Tuning an antibody Fv against the P-Rex1 DEP domain

The starting design is an antibody Fv whose heavy chain covers a largely hydrophobic patch of the target while its light chain meets neighboring polar loops. The target is the DEP domain of mouse phosphatidylinositol 3,4,5-trisphosphate-dependent Rac exchanger 1 protein (P-Rex1). All structures and outcomes here are model predictions, untested by experiment.

Target sequence: MSKKVNLIKDRRRKLSTVPKCFLGNEFVAWLLEIGEISKTEEGVNLGQALLENGIIHHVSDKHQFKNEQVMYRFRY

Starting design: VH: QVQLVQSGAEVKKPGASVKVSCKAFGYNFTLGIIHWVRQAPGQGLEWVGWILILFGETRYAQKFQGRVTMTRDTSISTAYMELSRLRSDDTAVYYCARFPSSLEPDGPSWGQGTMVTVSS VL: DIQMTQSPSSVSASVGDRVTIACQASQYIKDRLNWYQQRPGKAPQLLIYKASTLLSGVPSRFSGSGSGTDFTLTINSLQPEDFATYYCQQSYEPSQTFGGGTKLEIK

Folding the sequences together gives this model.
Amino acid sequence: MSKKVNLIKDRRRKLSTVPKCFLGNEFVAWLLEIGEISKTEEGVNLGQALLENGIIHHVSDKHQFKNEQVMYRFRY
Amino acid sequence: QVQLVQSGAEVKKPGASVKVSCKAFGYNFTLGIIHWVRQAPGQGLEWVGWILILFGETRYAQKFQGRVTMTRDTSISTAYMELSRLRSDDTAVYYCARFPSSLEPDGPSWGQGTMVTVSS
Amino acid sequence: DIQMTQSPSSVSASVGDRVTIACQASQYIKDRLNWYQQRPGKAPQLLIYKASTLLSGVPSRFSGSGSGTDFTLTINSLQPEDFATYYCQQSYEPSQTFGGGTKLEIK
């Protein structure tokens, strides 16, 4: 529980500190690592839902969420 | 099949609080985003906020800031919305809704609604 | 929060008519506009997302257009089941906003 929370905060702080972005493949890999998903498709679906609710955006505003080295930012 | 089942109707006095529950079935609740939307009698839809279940992170409409709290309990696949310092113009049906990505086969799923009546 | 203004607030029309509903955002929202249909006593249902993309199973008589701040929903050849209230909703920023709604009534 606390280890899971620390990982989430660390990723958010890294993204907030250094250009407020993260890579799609790192997001999916992290979800697999913490055991919240068992298939990459589940991570891609969550990422796409975040895009479609305006919670994150692609830095060029052109892509769907992809499990690739593509940059996204949280929109605050 | 995605289904959201909400708690029953509530009658409250001004100044009280109400907590509405929304139990989810048929999808991985932890990976979901739950929106709360209300509708006063004869009026339009009004977005109250969302909760990103995985992180417990929330966003609220500005008019509800300081009066609404959204939480979840992943162990029972349930989201909650609590509205405090109720007044008569909070009388409405409160819906929870799941908005999946367009990559998923289903569109949004809505709970049946919870009527909250605030009267003296 | 972004304001969403719908017009008209109501319209009377006959089966077979063509109806156009407008929605204007108070600021730029790209194509992040969704359209919902709500029948009396029912929860809303998504018709269109990303301004112009029909949800699977939605009849082709529905179409959406626009980008930026000005959007329209068009219903060609109205059917009896289309008499409902329609809402636009922006999902461009994390704080979502619905339009005021357009009630489509049978003439």
């Amino acid at each position: 529980m606390s280890k899971k929370v620390n990982l989430i905060k660390d990723r958010r702080r890294k993204l907030s500190t250094v250009p407020k972005c993260f890579l799609g493949n790192e997001f999916v890999a992290w979800l697999l690592e913490i055991g919240e998903i068992s298939k990459t498709e589940e991570g891609v679906n969550l990422g796409q839902a975040l895009l479609e609710n305006g919670i994150i955006h692609h830095v060029s505003d052109k892509h769907q969420f992809k499990n690739e080295q593509v940059m996204y930012r949280f929109r605050y | 099949q995605v289904q959201l089942v909400q708690s029953g109707a509530e009658v409250k006095k001004p100044g009280a609080s109400v907590k509405v529950s929304c139990k989810a079935f048929g999808y991985n609740f932890t990976l979901g985003i739950i929106h709360w939307v209300r509708q006063a009698p004869g009026q339009g839809l009004e977005w109250v906020g969302w909760i990103l279940i995985l992180f417990g992170e929330t966003r609220y409409a500005q008019k509800f800031q300081g009066r609404v709290t959204m939480t979840r309990d992943t162990s029972i696949s349930t989201a909650y919305m609590e509205l405090s310092r109720l007044r008569s113009d909070d009388t409405a049906v409160y819906y929870c809704a799941r908005f999946p990505s367009s990559l998923e086969p289903d569109g949004p799923s809505w709970g049946q609604g919870t009527m909250v009546t605030v009267s003296s | 929060d972004i304001q969403m203004t719908q017009s008209p607030s109501s319209v009377s029309a006959s089966v077979g008519d063509r109806v156009t509903i407008a929605c204007q955002a108070s600021q730029y929202i790209k194509d992040r506009l969704n359209w919902y249909q709500q029948r009396p006593g029912k929860a809303p249902q998504l018709l269109i997302y990303k301004a112009s993309t029909l949800l699977s199973g939605v009849p082709s008589r529905f179409s959406g257009s626009g980008s930026g701040t000005d959007f329209t929903l068009t219903i060609n050849s109205l059917q009896p089941e289309d008499f409902a209230t329609y809402y636009c909703q922006q999902s461009y920023e994390p704080s979502q906003t619905f339009g005021g709604g357009t009630k489509l009534e049978i003439k």

Numbering is sequential along each chain, with no antibody scheme applied. Heavy-chain Ile33, Trp50, Leu52 and Phe55 rest against target Ala49, Ile55, Leu50 and Trp30, respectively. Heavy-chain His35 and Ser102 and light-chain Ser91 and Gln96 hydrogen-bond to the target stretch from Glu52 to Gly54, and light-chain Lys30 forms a salt bridge with target Asp61.

Round 1. Given heavy-chain Leu54Met, the model expects improved binding. In CDR-H2, leucine contacts only target Glu36, whereas methionine also reaches target Leu31 and Leu46. Its longer, flexible side chain probably helps by settling against these two helical leucines. The change is carried forward.

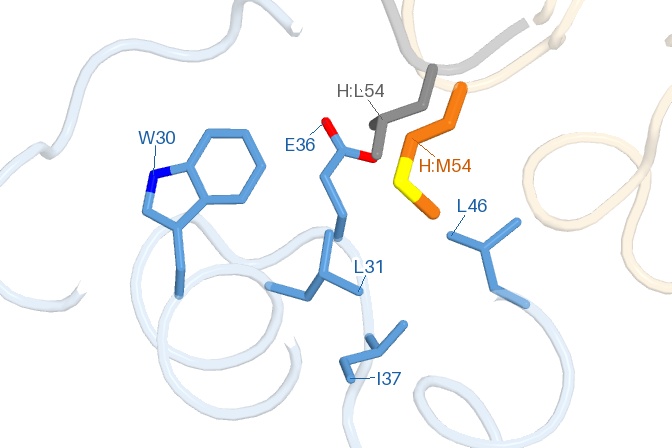
Heavy-chain Leu54Met, with the old side chain in gray, the new one in orange, and target Trp30, Leu31, Glu36, Ile37 and Leu46 in blue. Here and below, any dashes link polar atoms that lie close in one sampled model; a bond that most other predictions lack is treated as absent in the text.

Round 2. Swapped into the best design so far, heavy-chain Phe99Thr + Ser102Lys + light-chain Asp31Leu impairs predicted binding. In CDR-H3, Ser102 hydrogen-bonds to target Glu52 through both backbone and side chain. Lysine gives up both bonds and lies against target Asn45, despite a charge that might suit the glutamate. Heavy-chain position 99 stays marginal, and the light-chain leucine meets target Lys62. The lost bonds are a plausible cause, though no change is isolated. The set is dropped.

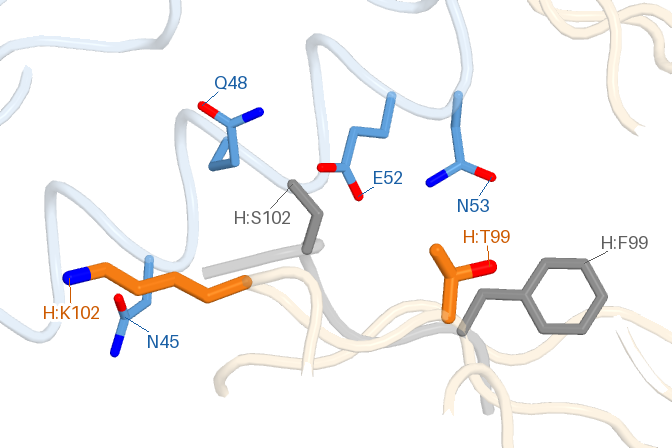
Heavy-chain Phe99Thr + Ser102Lys with target Asn45, Gln48, Glu52 and Asn53.

Round 3. If heavy-chain Leu52Ile + Met54Leu + Leu103Gly is applied, binding is predicted to go down. Isoleucine keeps target Leu50 and adds Ile55, but restoring leucine at 54 surrenders target Leu31 and Leu46. Glycine loses the contact with target Gln48 and may loosen CDR-H3. Undoing the first round probably contributes to the decline, and none of these changes is kept.

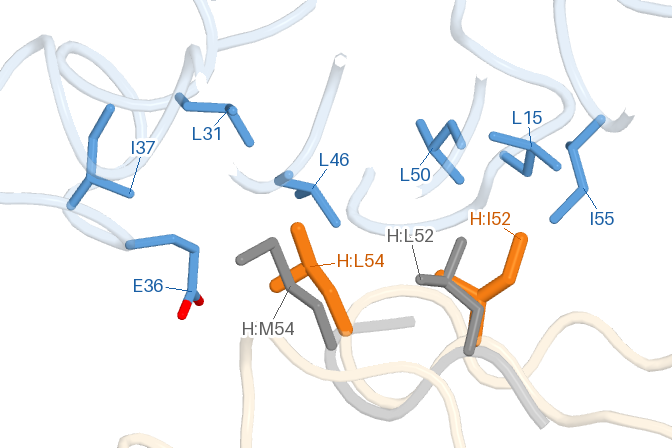
Heavy-chain Leu52Ile + Met54Leu among target Leu15, Leu31, Glu36, Ile37, Leu46, Leu50 and Ile55.

Round 4. Heavy-chain Pro100Asn renders the binder neither stronger nor weaker to any clear degree in the model. Both residues only graze target Glu52, which suggests that this CDR-H3 side chain contributes little directly. Proline stays.

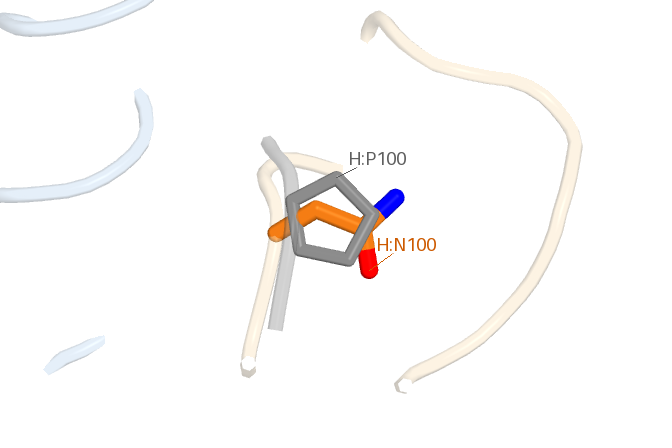
Heavy-chain Pro100Asn, with no target residue near enough to be drawn.

Round 5. The modelled interface after heavy-chain Leu52Ile + Leu103Asn + light-chain Arg32Lys is plausibly a little more stable. Isoleucine again spans target Leu50 and Ile55, this time with heavy-chain Met54 in place. Asparagine has only a glancing contact with target Gln48, where leucine packed, and light-chain position 32 remains peripheral. A closer hydrophobic fit at heavy-chain 52 could explain the slight gain, but its share cannot be separated. All three changes are carried forward.

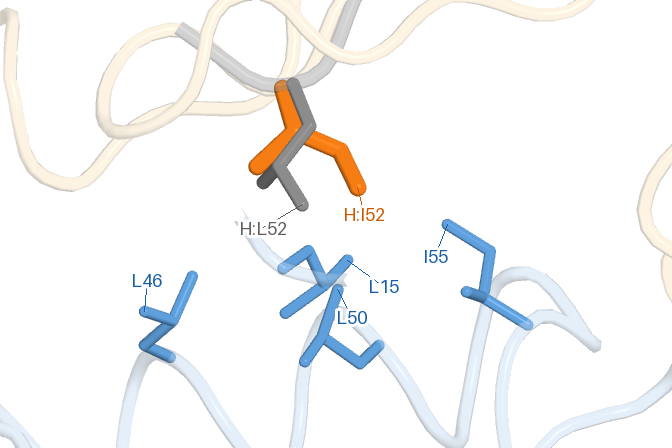
Heavy-chain Leu52Ile with target Leu15, Leu46, Leu50 and Ile55.

Round 6. Predicted affinity for heavy-chain Ile33Ala + Phe55Asp + Glu57Tyr shows a steep decline from the best design so far. Beforehand, Ile33 covers target Ala49 and Leu50, Phe55 covers target Arg13, Leu15 and Trp30, and Glu57 lies against target Leu15. The model cannot place the variant reliably, so its new contacts are unknown. Shrinking one hydrophobic side chain and replacing another with a charge likely undermines the interface core. The set is discarded.

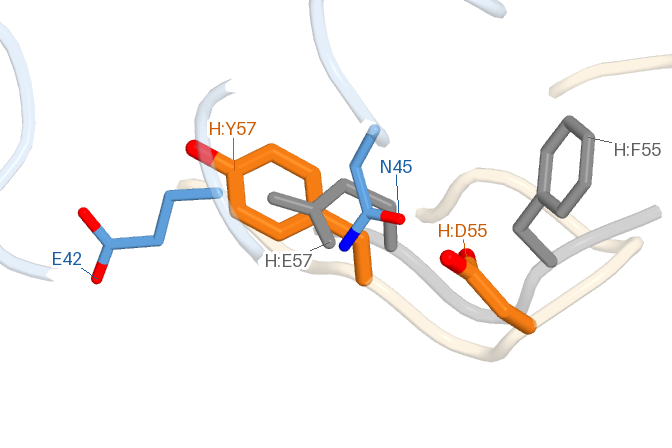
Heavy-chain Phe55Asp + Glu57Tyr, with the old binder laid onto the new pose and target Glu42 and Asn45 drawn.

Round 7. Given heavy-chain Leu31His + Arg59Ile + Glu104Leu, the model expects essentially unaltered binding. Histidine in CDR-H1 keeps target Glu42, adds Ile37 and hydrogen-bonds to the Glu36 backbone. Isoleucine rests on target Tyr76, which arginine only brushed. Meanwhile, position 104 loses target Asn45, and heavy-chain Ser101 leaves target Gln48 and Ala49. Gains and losses may cancel, and the changes are not adopted.

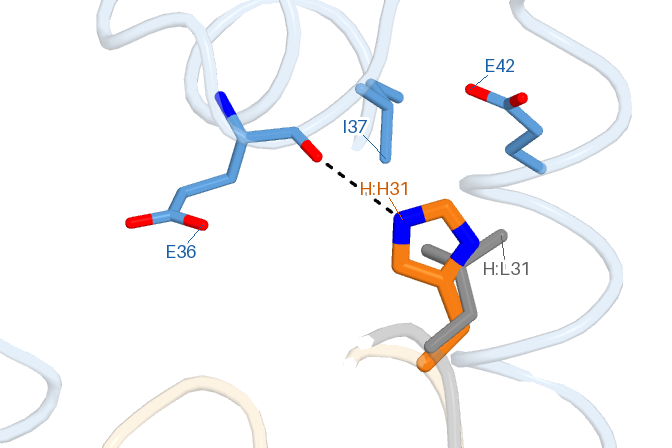
Heavy-chain Leu31His beside target Glu36, Ile37 and Glu42.

Round 8. Introduced into the best design so far, heavy-chain Leu31Tyr + Trp50Tyr + light-chain Glu93Asn weakens computed binding. Tyrosine at 31 adds a hydrogen bond to target Glu42 and contact with Ile37, the smaller ring at 50 still meets target Ile55, and light-chain 93 stays marginal. CDR-H3 contacts shift, with heavy-chain Ser101 again leaving target Gln48 and Ala49. Losing tryptophan's broad surface may matter, but the contacts do not settle it. The set is dropped.

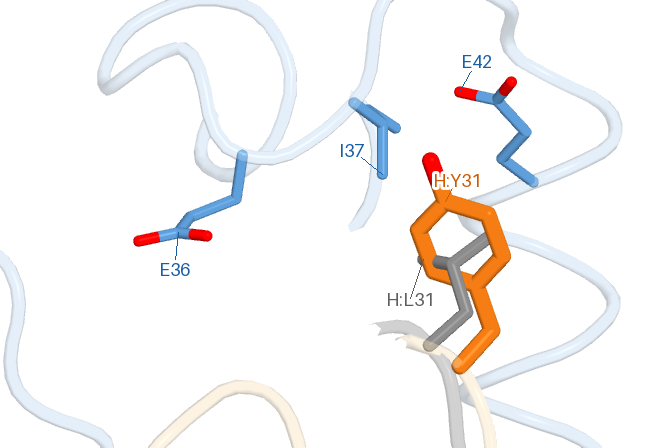
Heavy-chain Leu31Tyr beside target Glu36, Ile37 and Glu42.

Round 9. If heavy-chain Leu31Gly + light-chain Glu93Ser + Gln96Asn is applied, binding is expected to stay about flat. Glycine gives up the packing against target Glu42, suggesting that this contact is dispensable. In CDR-L3, serine is as peripheral as the glutamate it replaces, and asparagine preserves glutamine's hydrogen bond to the backbone of target Asn53. Nothing is carried forward.

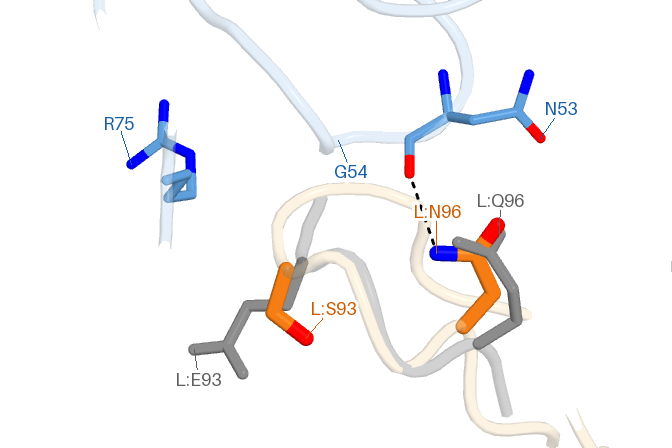
Light-chain Glu93Ser + Gln96Asn with target Asn53, Gly54 and Arg75.

Round 10. Heavy-chain Trp50Leu + Met54Arg + Arg59Val renders the Fv a weaker predicted binder. Arginine at 54 gains a salt bridge and a backbone hydrogen bond with target Glu36, but loses target Leu46. Leucine at 50 still touches target Ile55, while valine loses faint contacts with target Arg75 and Tyr76. The new charge pair apparently cannot offset the other effects, which may include reduced hydrophobic coverage. The set is not kept.

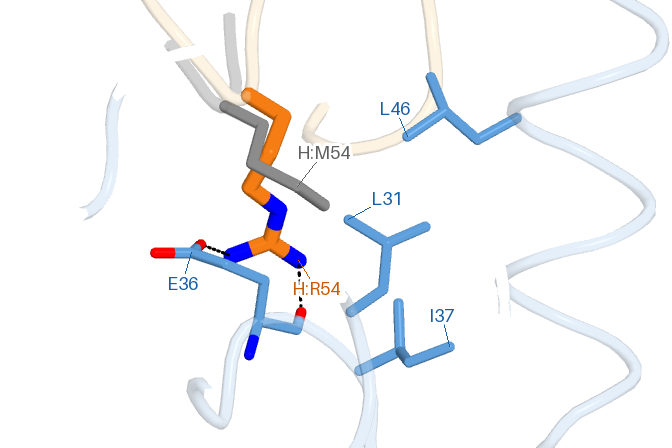
Heavy-chain Met54Arg with target Leu31, Glu36, Ile37 and Leu46.

Round 11. The interface after heavy-chain Trp50Lys is predicted to be far less stable. Lysine still reaches target Ile55 and even hydrogen-bonds to the backbone of target Asn53. Because this change comes alone, the loss traces to position 50. A thin, charged chain probably fills this space poorly and is costly to bury. A need for the large indole ring would also fit the declines in the sets containing tyrosine and leucine here. Tryptophan stays.

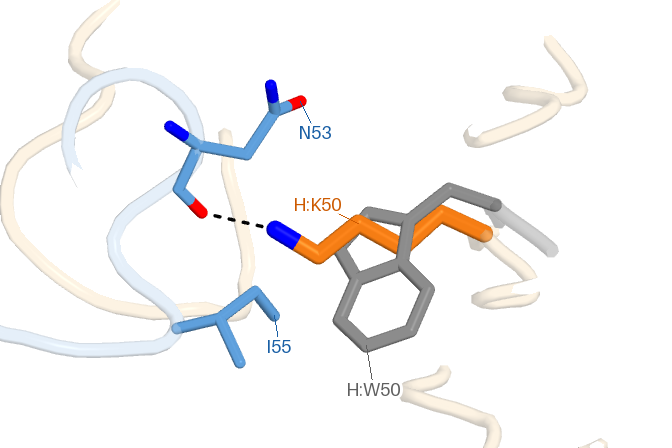
Heavy-chain Trp50Lys with target Asn53 and Ile55.

Round 12. Computed affinity for heavy-chain Met54Val + Ser102Tyr + Asn103Ser declines from the best design so far. Valine keeps target Glu36 but falls short of Leu46. Tyrosine retains the backbone hydrogen bond to target Glu52 and replaces serine's side-chain bond with packing, while position 103 remains marginal. Elsewhere, light-chain Tyr92 loses both its packing and its hydrogen bond with target His57. Any of these losses could contribute, and the set is dropped.

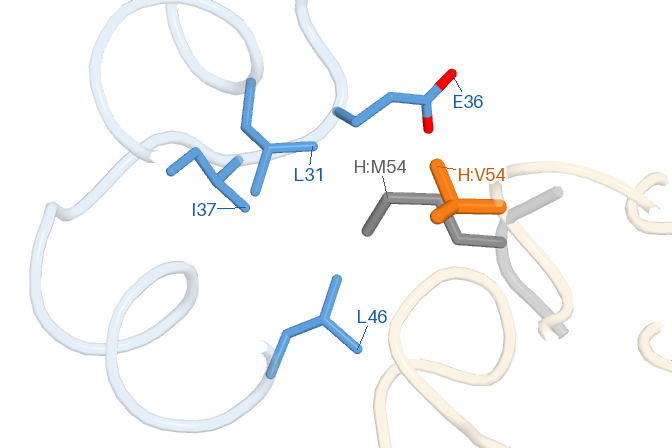
Heavy-chain Met54Val with target Leu31, Glu36, Ile37 and Leu46.

Round 13. Given heavy-chain Met54Val + Ser102Tyr + light-chain Lys32Ser, the model expects improved binding. Valine and tyrosine make the same contacts as in round 12, so the difference lies in keeping heavy-chain Asn103, introducing light-chain Ser32, or both. This CDR-L1 serine has no lasting target contact, where lysine skimmed target Leu51. However, light-chain Asp31 now hydrogen-bonds to target His63, light-chain Lys50 leans on that histidine, and the contacts with target His57 survive. A smaller residue may let the light chain seat more closely. All three changes are carried forward.

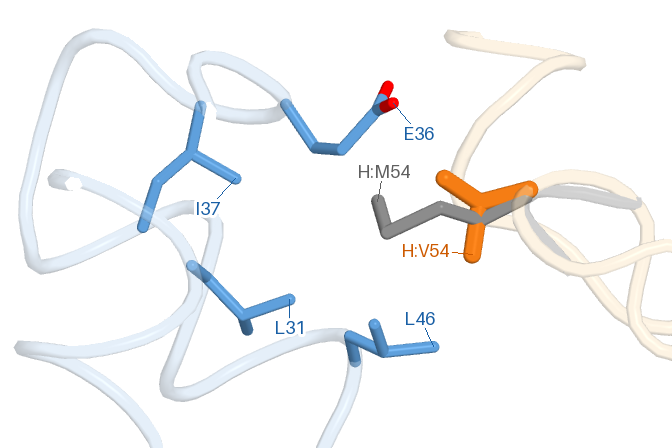
Heavy-chain Met54Val alongside target Leu31, Glu36, Ile37 and Leu46.

Round 14. Swapped into the best design so far, heavy-chain His35Asn + Tyr102Thr + light-chain Tyr92His leaves predicted binding about the same. Asparagine preserves the hydrogen bond to target Asn53. Threonine keeps the backbone bond to target Glu52 and trades packing for hydrogen bonds to Glu52 and Gln48. Histidine holds target His57 and adds Arg75. Possibly offsetting this, light-chain Ser91 loses its bond to target Glu52, and light-chain Glu93 its salt bridge with target Arg75. The changes are not adopted.

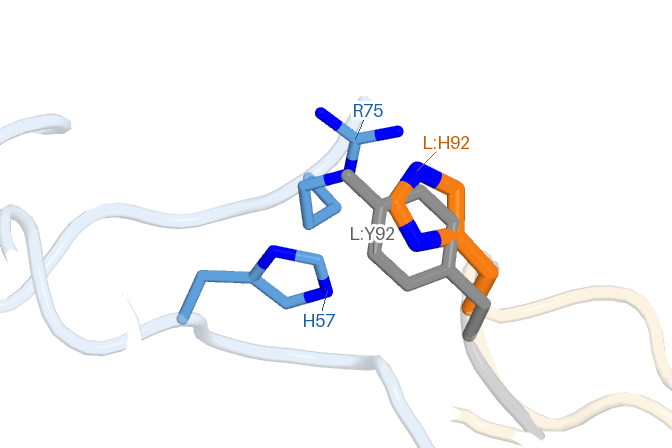
Light-chain Tyr92His with target His57 and Arg75.

The best design overall comes from round 13. Relative to the start, it carries heavy-chain Leu52Ile + Leu54Val + Ser102Tyr + Leu103Asn + light-chain Arg32Ser. It is predicted to bind far better than the starting design, although confidence in its modelled interface is only moderate.

Final design: VH: QVQLVQSGAEVKKPGASVKVSCKAFGYNFTLGIIHWVRQAPGQGLEWVGWIIIVFGETRYAQKFQGRVTMTRDTSISTAYMELSRLRSDDTAVYYCARFPSYNEPDGPSWGQGTMVTVSS VL: DIQMTQSPSSVSASVGDRVTIACQASQYIKDSLNWYQQRPGKAPQLLIYKASTLLSGVPSRFSGSGSGTDFTLTINSLQPEDFATYYCQQSYEPSQTFGGGTKLEIK

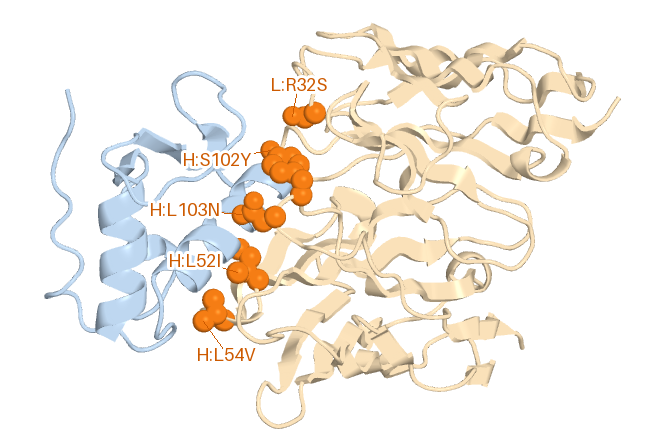
The final complex, with the target in pale blue, the binder in pale orange and the side chains that differ from the start as orange spheres.

Against this target, the predictions favor a hydrophobic heavy-chain core. Trp50 against target Ile55 has the clearest support. Grouped changes also point to heavy-chain Ile33 and Ile52 over target Ala49, Leu50 and Ile55, and heavy-chain Phe55 against target Leu15 and Trp30. At heavy-chain 54, methionine beats leucine in isolation, and valine works in a suitable combination.

Around that core, the favored designs keep hydrogen bonds to target Glu52 through Gly54, using polar side chains at heavy-chain 35 and light-chain 91 and 96, plus the backbone of heavy-chain 102, where serine, tyrosine and threonine all serve. The light chain supplies Lys30 for target Asp61, Asp31 for target His63, an aromatic ring at 92 for target His57, and perhaps benefits from a small residue at 32. Heavy-chain 31 and 100 look tolerant. The predictions argue against shrinking or charging the core, losing the bond between heavy-chain 102 and target Glu52, or giving up hydrophobic bulk for an extra polar contact.